Biochemist: A tyrosine juts from a helix at the chosen site on our target, a bacterial transcription regulator PadR N-terminal domain-containing protein.

The target sequence is: MTLALRGPFEATLLATVAALGDGASGLDVRRVIAERTGRSYAVGGIYTGLQRLETKGFVVARTDEPRAIRGGRTRRLFSITAIGVRALDDFRHRATLSWSLPSSLTPDPA

The starting minibinder is: SRRRLRRFMREIRRRRKRKLARETGVSIDEIDEVFRELAGGDDDPESEYRAYRDFFLPDEDAEEILRLAAALA

This is the structural model for those sequences.
């Protein structure tokens, strides 16, 4: 079985990580999703989804160094991988195909 | 009593934090720090409720978005 995005939530997370560029925290991902969709997800759900994406190889995580975060705090930062980009493109193509009727289902023209 | 209920609810919250750390690999320290940030550094009950809500609730919104995206796909 190929590793794939399981649904729109995983796709939304991955697209948001990609949009944030070089390193995204879970709080940043949550904030951007809320700005784009009007909905705030639970931070715990964001973390769980990002872990699933990391397990699939769609993102990589690193711990930010103190000088990169104002105030000396550290966070896990996520970045999309090449495999993740392909998974996002695959998701879009599968969604498009699921909307299309096969030609065998269309009746012959009268 | 109200004091016993608060202690019980804090224990449930602590267990949920530990479970999340095990499932995600995010450290307990980061989870606690994020929780405090969501509360705005305040200890008042409203700020603690909002932090709990924002951290652990609600996955049902994610489910609705999944249904909408599936309908548009």
């Amino acid at each position: 079985m190929t590793l794939a995005l399981r649904g729109p939530f995983e796709a939304t997370l991955l697209a948001t990580v990609a949009a944030l560029g070089d390193g995204a925290s879970g709080l940043d991902v949550r904030r951007v999703i809320a700005e784009r969709t009007g909905r705030s997800y639970a931070v715990g759900g964001i973390y769980t989804g990002l872990q699933r994406l990391e397990t699939k190889g769609f993102v990589v995580a690193r711990t930010d160094e103190p000088r990169a975060i104002r105030g000396g705090r550290t966070r896990r930062l996520f970045s999309i991988t090449a495999i993740g980009v392909r998974a996002l493109d695959d998701f879009r193509h599968r969604a498009t195909l699921s909307w299309s009727l096969p030609s065998s289902l269309t009746p012959d023209p009268a | 009593s109200r004091r016993r209920l608060r202690r019980f609810m804090r224990e449930i919250r602590r267990r949920r934090k530990r479970k999340l750390a095990r499932e995600t690999g995010v450290s307990i320290d980061e989870i606690d720090e994020v929780f405090r940030e969501l509360a705005g550094g305040d200890d008042d009950p409203e700020s603690e409720y909002r932090a709990y809500r924002d951290f652990f609730l609600p996955d049902e919104d994610a489910e609705e978005i999944l249904r909408l995206a599936a309908a548009l796909a």

Structural biologist: All the structures and binding effects we discuss are computed, not measured.

Biochemist: Round one is p.Leu20Phe, in the binder's first helix. What happens?

Structural biologist: Leu20 rests against target Gly44 and that tyrosine, Tyr47. The replacement brings a large predicted gain and enters the parent sequence, the best design so far. Phe20 keeps only the Gly44 contact; glycine has no side chain, so it plausibly leaves room for a broad ring. Elsewhere, binder Glu30 gains a salt bridge to target Arg76, while binder Thr24 loses its contacts.

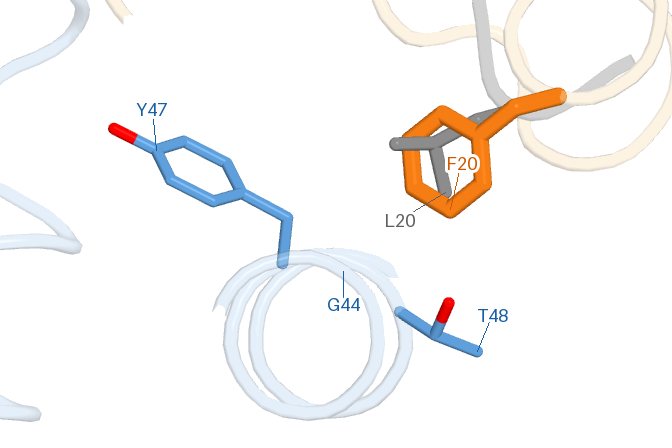
The p.Leu20Phe replacement, with the old side chain gray, the new one orange, and target Gly44, Tyr47 and Thr48 blue. The close-ups each come from a single predicted structure, whose polar contacts are dashed; the description keeps to bonds found in a majority of the models.

Biochemist: And p.Glu33Asp + p.Leu57Gly?

Structural biologist: Glu33, in the second helix, hydrogen-bonds to target Thr74 and the Arg75 backbone; Leu57, in a loop, grazes target Ala42. The pair is computed to be favorable, and both carry forward. The shorter Asp33 bonds to the Thr74 backbone and forms a salt bridge with Arg75, while Gly57 stays marginal. Either replacement could be responsible.

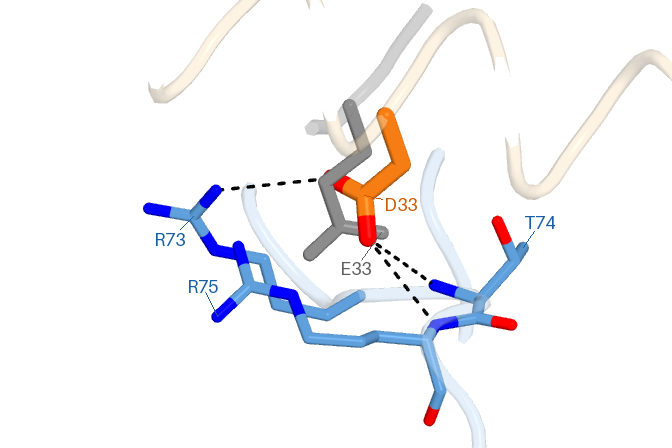
The p.Glu33Asp replacement beside target Arg73, Thr74 and Arg75.

Biochemist: What about p.Phe56Met, in the third helix?

Structural biologist: Phe56 only brushes target Ala42. This is a predicted loss, so the parent sequence stands. Methionine makes the same glancing contact, leaving the result unexplained.

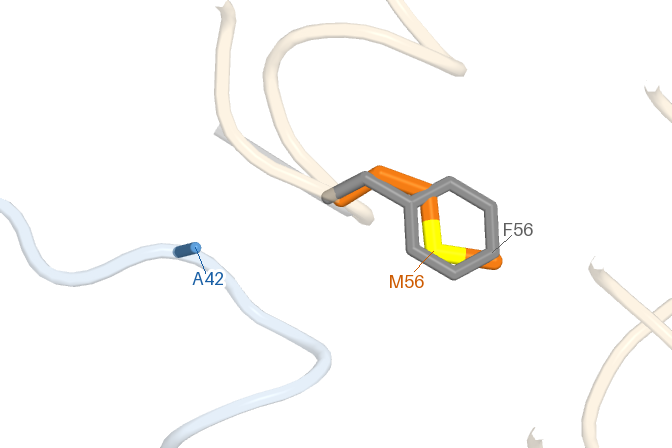
The p.Phe56Met replacement near target Ala42.

Biochemist: Next door, how does p.Phe55Ser fare?

Structural biologist: Phe55 lies against target Val43 and Gly44 and makes backbone-to-backbone hydrogen bonds with both. The predicted loss is large, and Phe55 stays. The variant cannot be placed reliably on the target. Serine has the same backbone groups, so I infer that the ring's packing helps hold them in position.

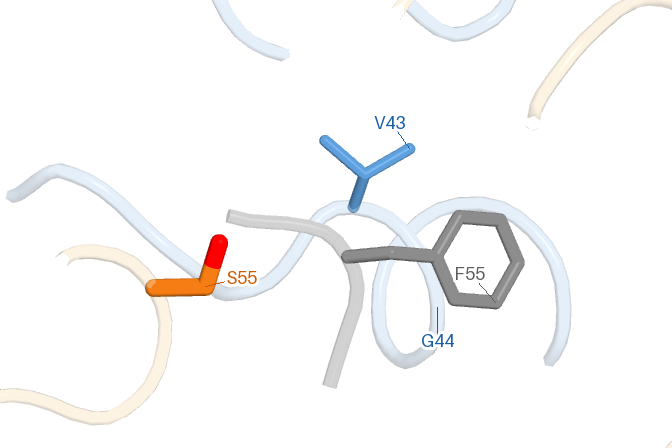
The p.Phe55Ser variant laid onto the parent's pose, with target Val43 and Gly44.

Biochemist: Round five is p.Phe20His. What follows?

Structural biologist: Phe20 covers target Gly44. Histidine is computed to be strongly unfavorable and is dropped. No dependable binding arrangement emerges. Its ring is smaller and more polar, which probably suits this patch poorly.

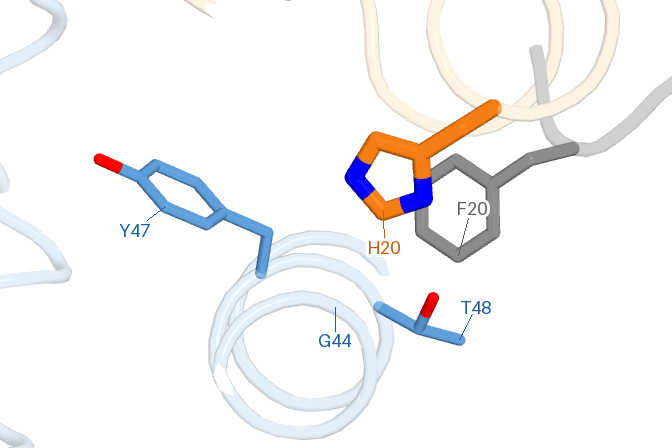
The p.Phe20His replacement with target Gly44, Tyr47 and Thr48.

Biochemist: And p.Phe20Leu + p.Asp33Ser?

Structural biologist: In the parent sequence, Phe20 meets target Gly44, and Asp33 engages target Thr74 and Arg75. Together they give a large predicted loss, and neither is kept. The binder's placement becomes uncertain. Undoing round one probably contributes, but serine's share cannot be separated.

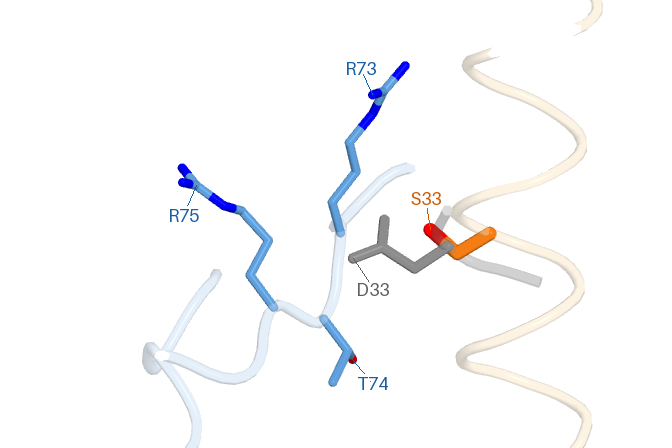
The p.Asp33Ser replacement with target Arg73, Thr74 and Arg75.

Biochemist: What does p.Thr24His + p.Asp54Tyr do?

Structural biologist: Thr24, in the first helix, now touches target Thr48; Asp54, in the third, shares a backbone hydrogen bond with target Val43. The combination is computed to be strongly unfavorable and is discarded. There is no trustworthy complex to inspect. Both side chains grow, so crowding is possible, though I cannot assign it to either.

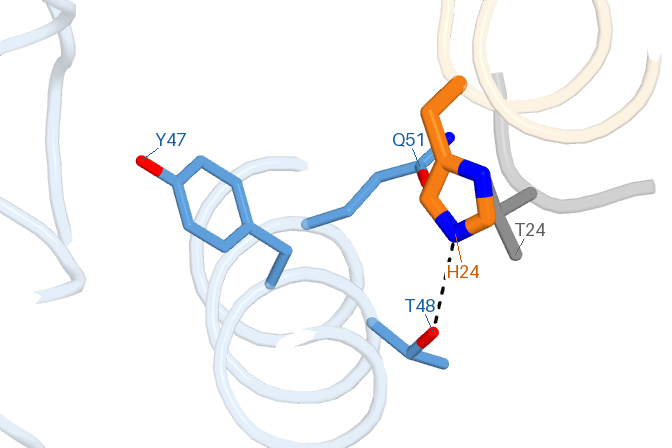
The p.Thr24His replacement near target Tyr47, Thr48 and Gln51.

Biochemist: How about p.Arg13Ile, in the first helix?

Structural biologist: Arg13 has no lasting contact with the target. The result is a predicted gain, and Ile13 joins the parent sequence. It makes no lasting contact either, so the interface offers no explanation; an effect on the binder's own fold is conceivable.

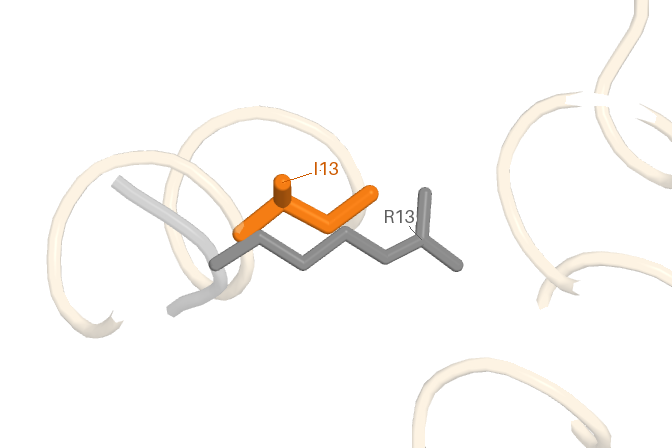
The p.Arg13Ile replacement, with no target residue close enough to draw.

Biochemist: Round nine is p.Glu30Tyr, in the second helix. What happens there?

Structural biologist: Glu30 nestles among target Tyr47, Thr74, Arg75 and Arg76, forming a salt bridge with Arg76 and hydrogen-bonding to its backbone. Tyrosine brings a large predicted loss, so glutamate remains. The ring touches Tyr47 and Arg76 but makes neither polar link, which likely explains the cost. Binder Asp33 also loses its salt bridge, and binder Val34 leaves target Leu27.

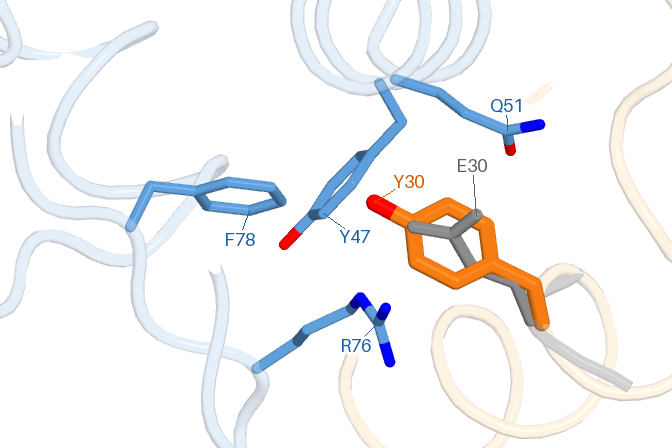
The p.Glu30Tyr replacement, with the old binder laid onto the new pose beside target Tyr47, Gln51, Arg76 and Phe78.

Biochemist: Further along that helix, what about p.Arg36Trp?

Structural biologist: Arg36 makes no consistent target contact. The replacement is computed to be unfavorable and is left behind. Tryptophan reaches target Arg70, Gly71 and Arg73, but binder Asp33 and Glu37 lose their salt bridges to target Arg75. The added packing apparently fails to repay that.

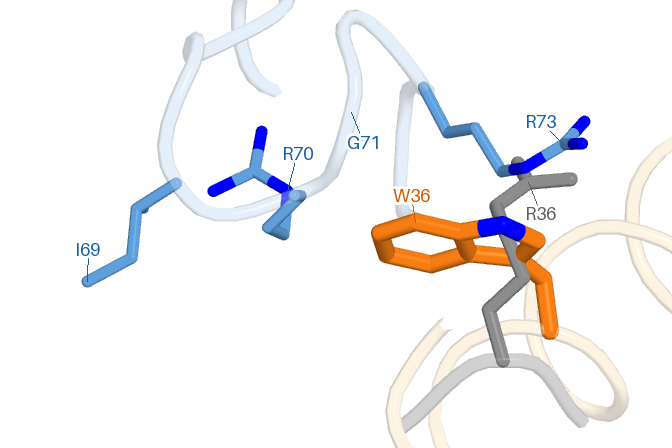
The p.Arg36Trp replacement with target Ile69, Arg70, Gly71 and Arg73.

Biochemist: And p.Asp29Ser + p.Asp54Phe?

Structural biologist: Asp29, in the second helix, leans on target Thr74, and Asp54 bonds to the backbone of target Val43. Predicted binding is about unchanged, so the parent sequence stays. Ser29 keeps its contact and adds a backbone hydrogen bond to Thr74. Phe54 retains the Val43 bond, which uses no side-chain atoms. That tolerance of a ring casts suspicion on His24 in round seven, without proving it responsible.

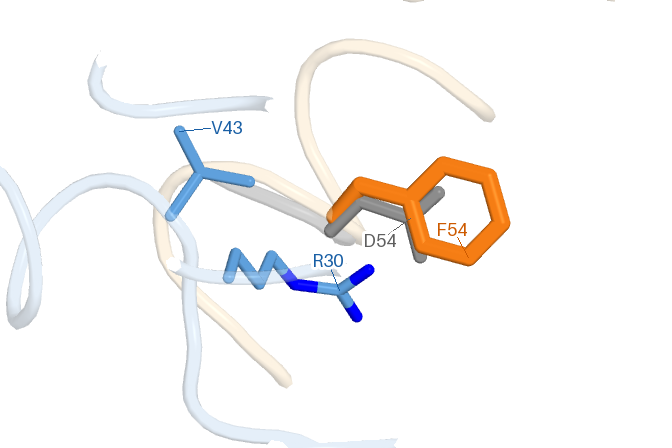
The p.Asp54Phe replacement beside target Arg30 and Val43.

Biochemist: What comes of p.Arg36Ser?

Structural biologist: Arg36, again, has no regular partner on the target. Serine is computed to be neutral and is not adopted. It finds no partner either, suggesting that the earlier loss comes from adding tryptophan rather than removing arginine.

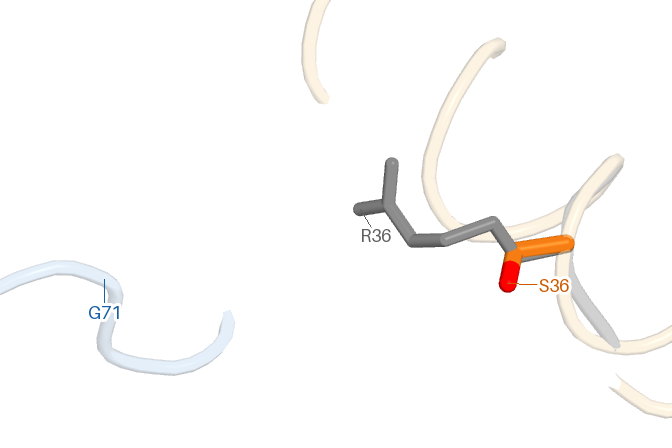
The p.Arg36Ser replacement near target Gly71.

Biochemist: Round thirteen is p.Phe20Trp. How does it compare?

Structural biologist: Phe20 sits over target Gly44. The prediction is essentially level, and phenylalanine stays. Tryptophan extends to target Tyr47 and Thr48, while binder Glu30 gains a hydrogen bond to Tyr47 and binder Asp54 a salt bridge to target Arg30. Either large, hydrophobic ring seems sufficient, with no net benefit from the extra contacts.

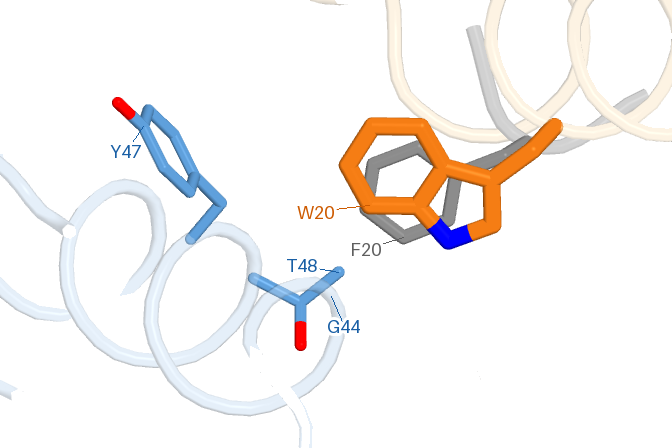
The p.Phe20Trp replacement with target Gly44, Tyr47 and Thr48.

Biochemist: What about p.Asp33Leu?

Structural biologist: Asp33 forms a salt bridge with target Arg75. Leucine makes no appreciable predicted difference and is not retained. It lies along target Arg73, Thr74 and Arg75, so packing may compensate for the missing charge pair.

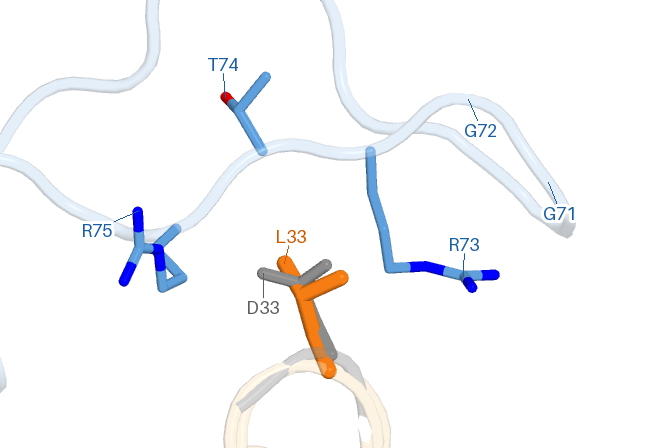
The p.Asp33Leu replacement beside target Gly71, Gly72, Arg73, Thr74 and Arg75.

Biochemist: And p.Asp29Asn + p.Phe55Tyr?

Structural biologist: Asp29 contacts target Thr74, and Phe55 contacts target Val43 and Gly44. This pair is computed to be neutral, leaving the parent sequence in place. Asn29 adds a backbone hydrogen bond to Thr74. Tyr55 preserves phenylalanine's packing and backbone bonds, consistent with the ring being what matters there.

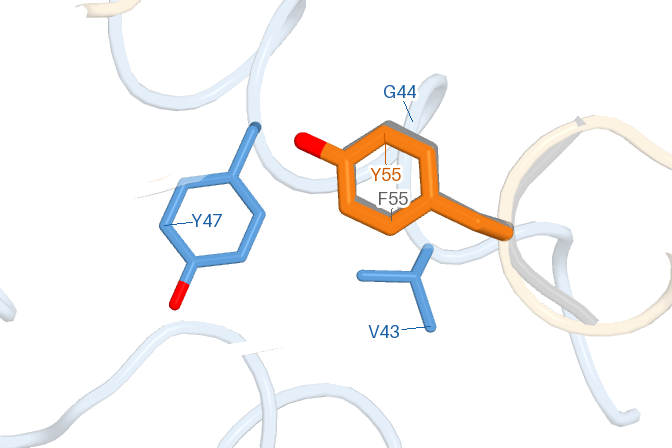
The p.Phe55Tyr replacement with target Val43, Gly44 and Tyr47.

Biochemist: How does p.Glu30Trp fare?

Structural biologist: Glu30 touches target Tyr47, Thr74 and Arg75 and holds Arg76 through its polar links. The predicted loss is large, and glutamate is kept. Tryptophan contacts only Tyr47, and the binder's salt bridges to Arg75 disappear, although binder Asp54 gains one to target Arg30. As with tyrosine, a bulky, uncharged ring seems unable to do the carboxylate's job.

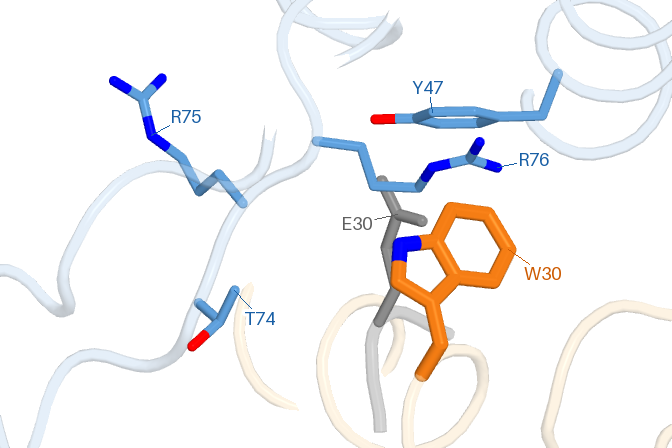
The p.Glu30Trp replacement among target Tyr47, Thr74, Arg75 and Arg76.

Biochemist: Which design comes out best overall?

Structural biologist: The one carrying p.Arg13Ile + p.Leu20Phe + p.Glu33Asp + p.Leu57Gly, a large predicted gain over the start.

Its sequence is: SRRRLRRFMREIIRRRKRKFARETGVSIDEIDDVFRELAGGDDDPESEYRAYRDFFGPDEDAEEILRLAAALA

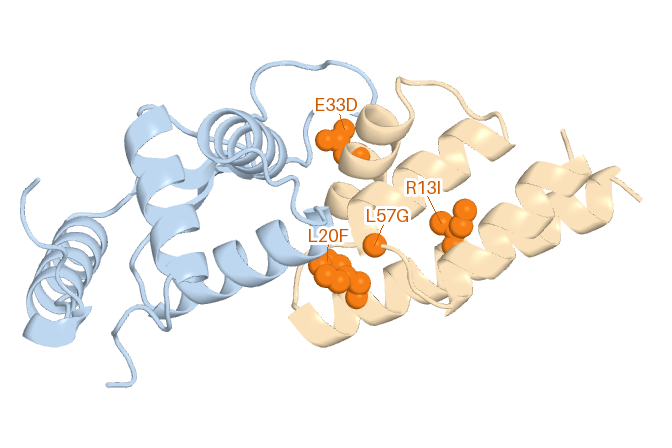
The whole final complex, with the target pale blue, the binder pale orange, and side chains that differ from the start as orange spheres.

Biochemist: So what does this target want from a binder?

Structural biologist: The predictions favor large aromatic side chains around target Val43 and Gly44: phenylalanine or tryptophan at binder position 20, and phenylalanine or tyrosine at 55, with backbone hydrogen bonds from 54 and 55. They also favor glutamate at 30, facing target Arg76. Binder Asp33 and Glu37 pair with target Arg75, though leucine serves about as well at 33. Binder Val34 and Leu38 add hydrophobic packing, but like Glu37 they go untested.

Binder positions 29 and 54 appear tolerant, while Ile13 and Phe56 are preferred for reasons the contacts do not reveal. The predictions argue against leucine or histidine at 20, serine at 55, bulky rings at 30, and tryptophan at 36, where new packing comes at the expense of existing salt bridges.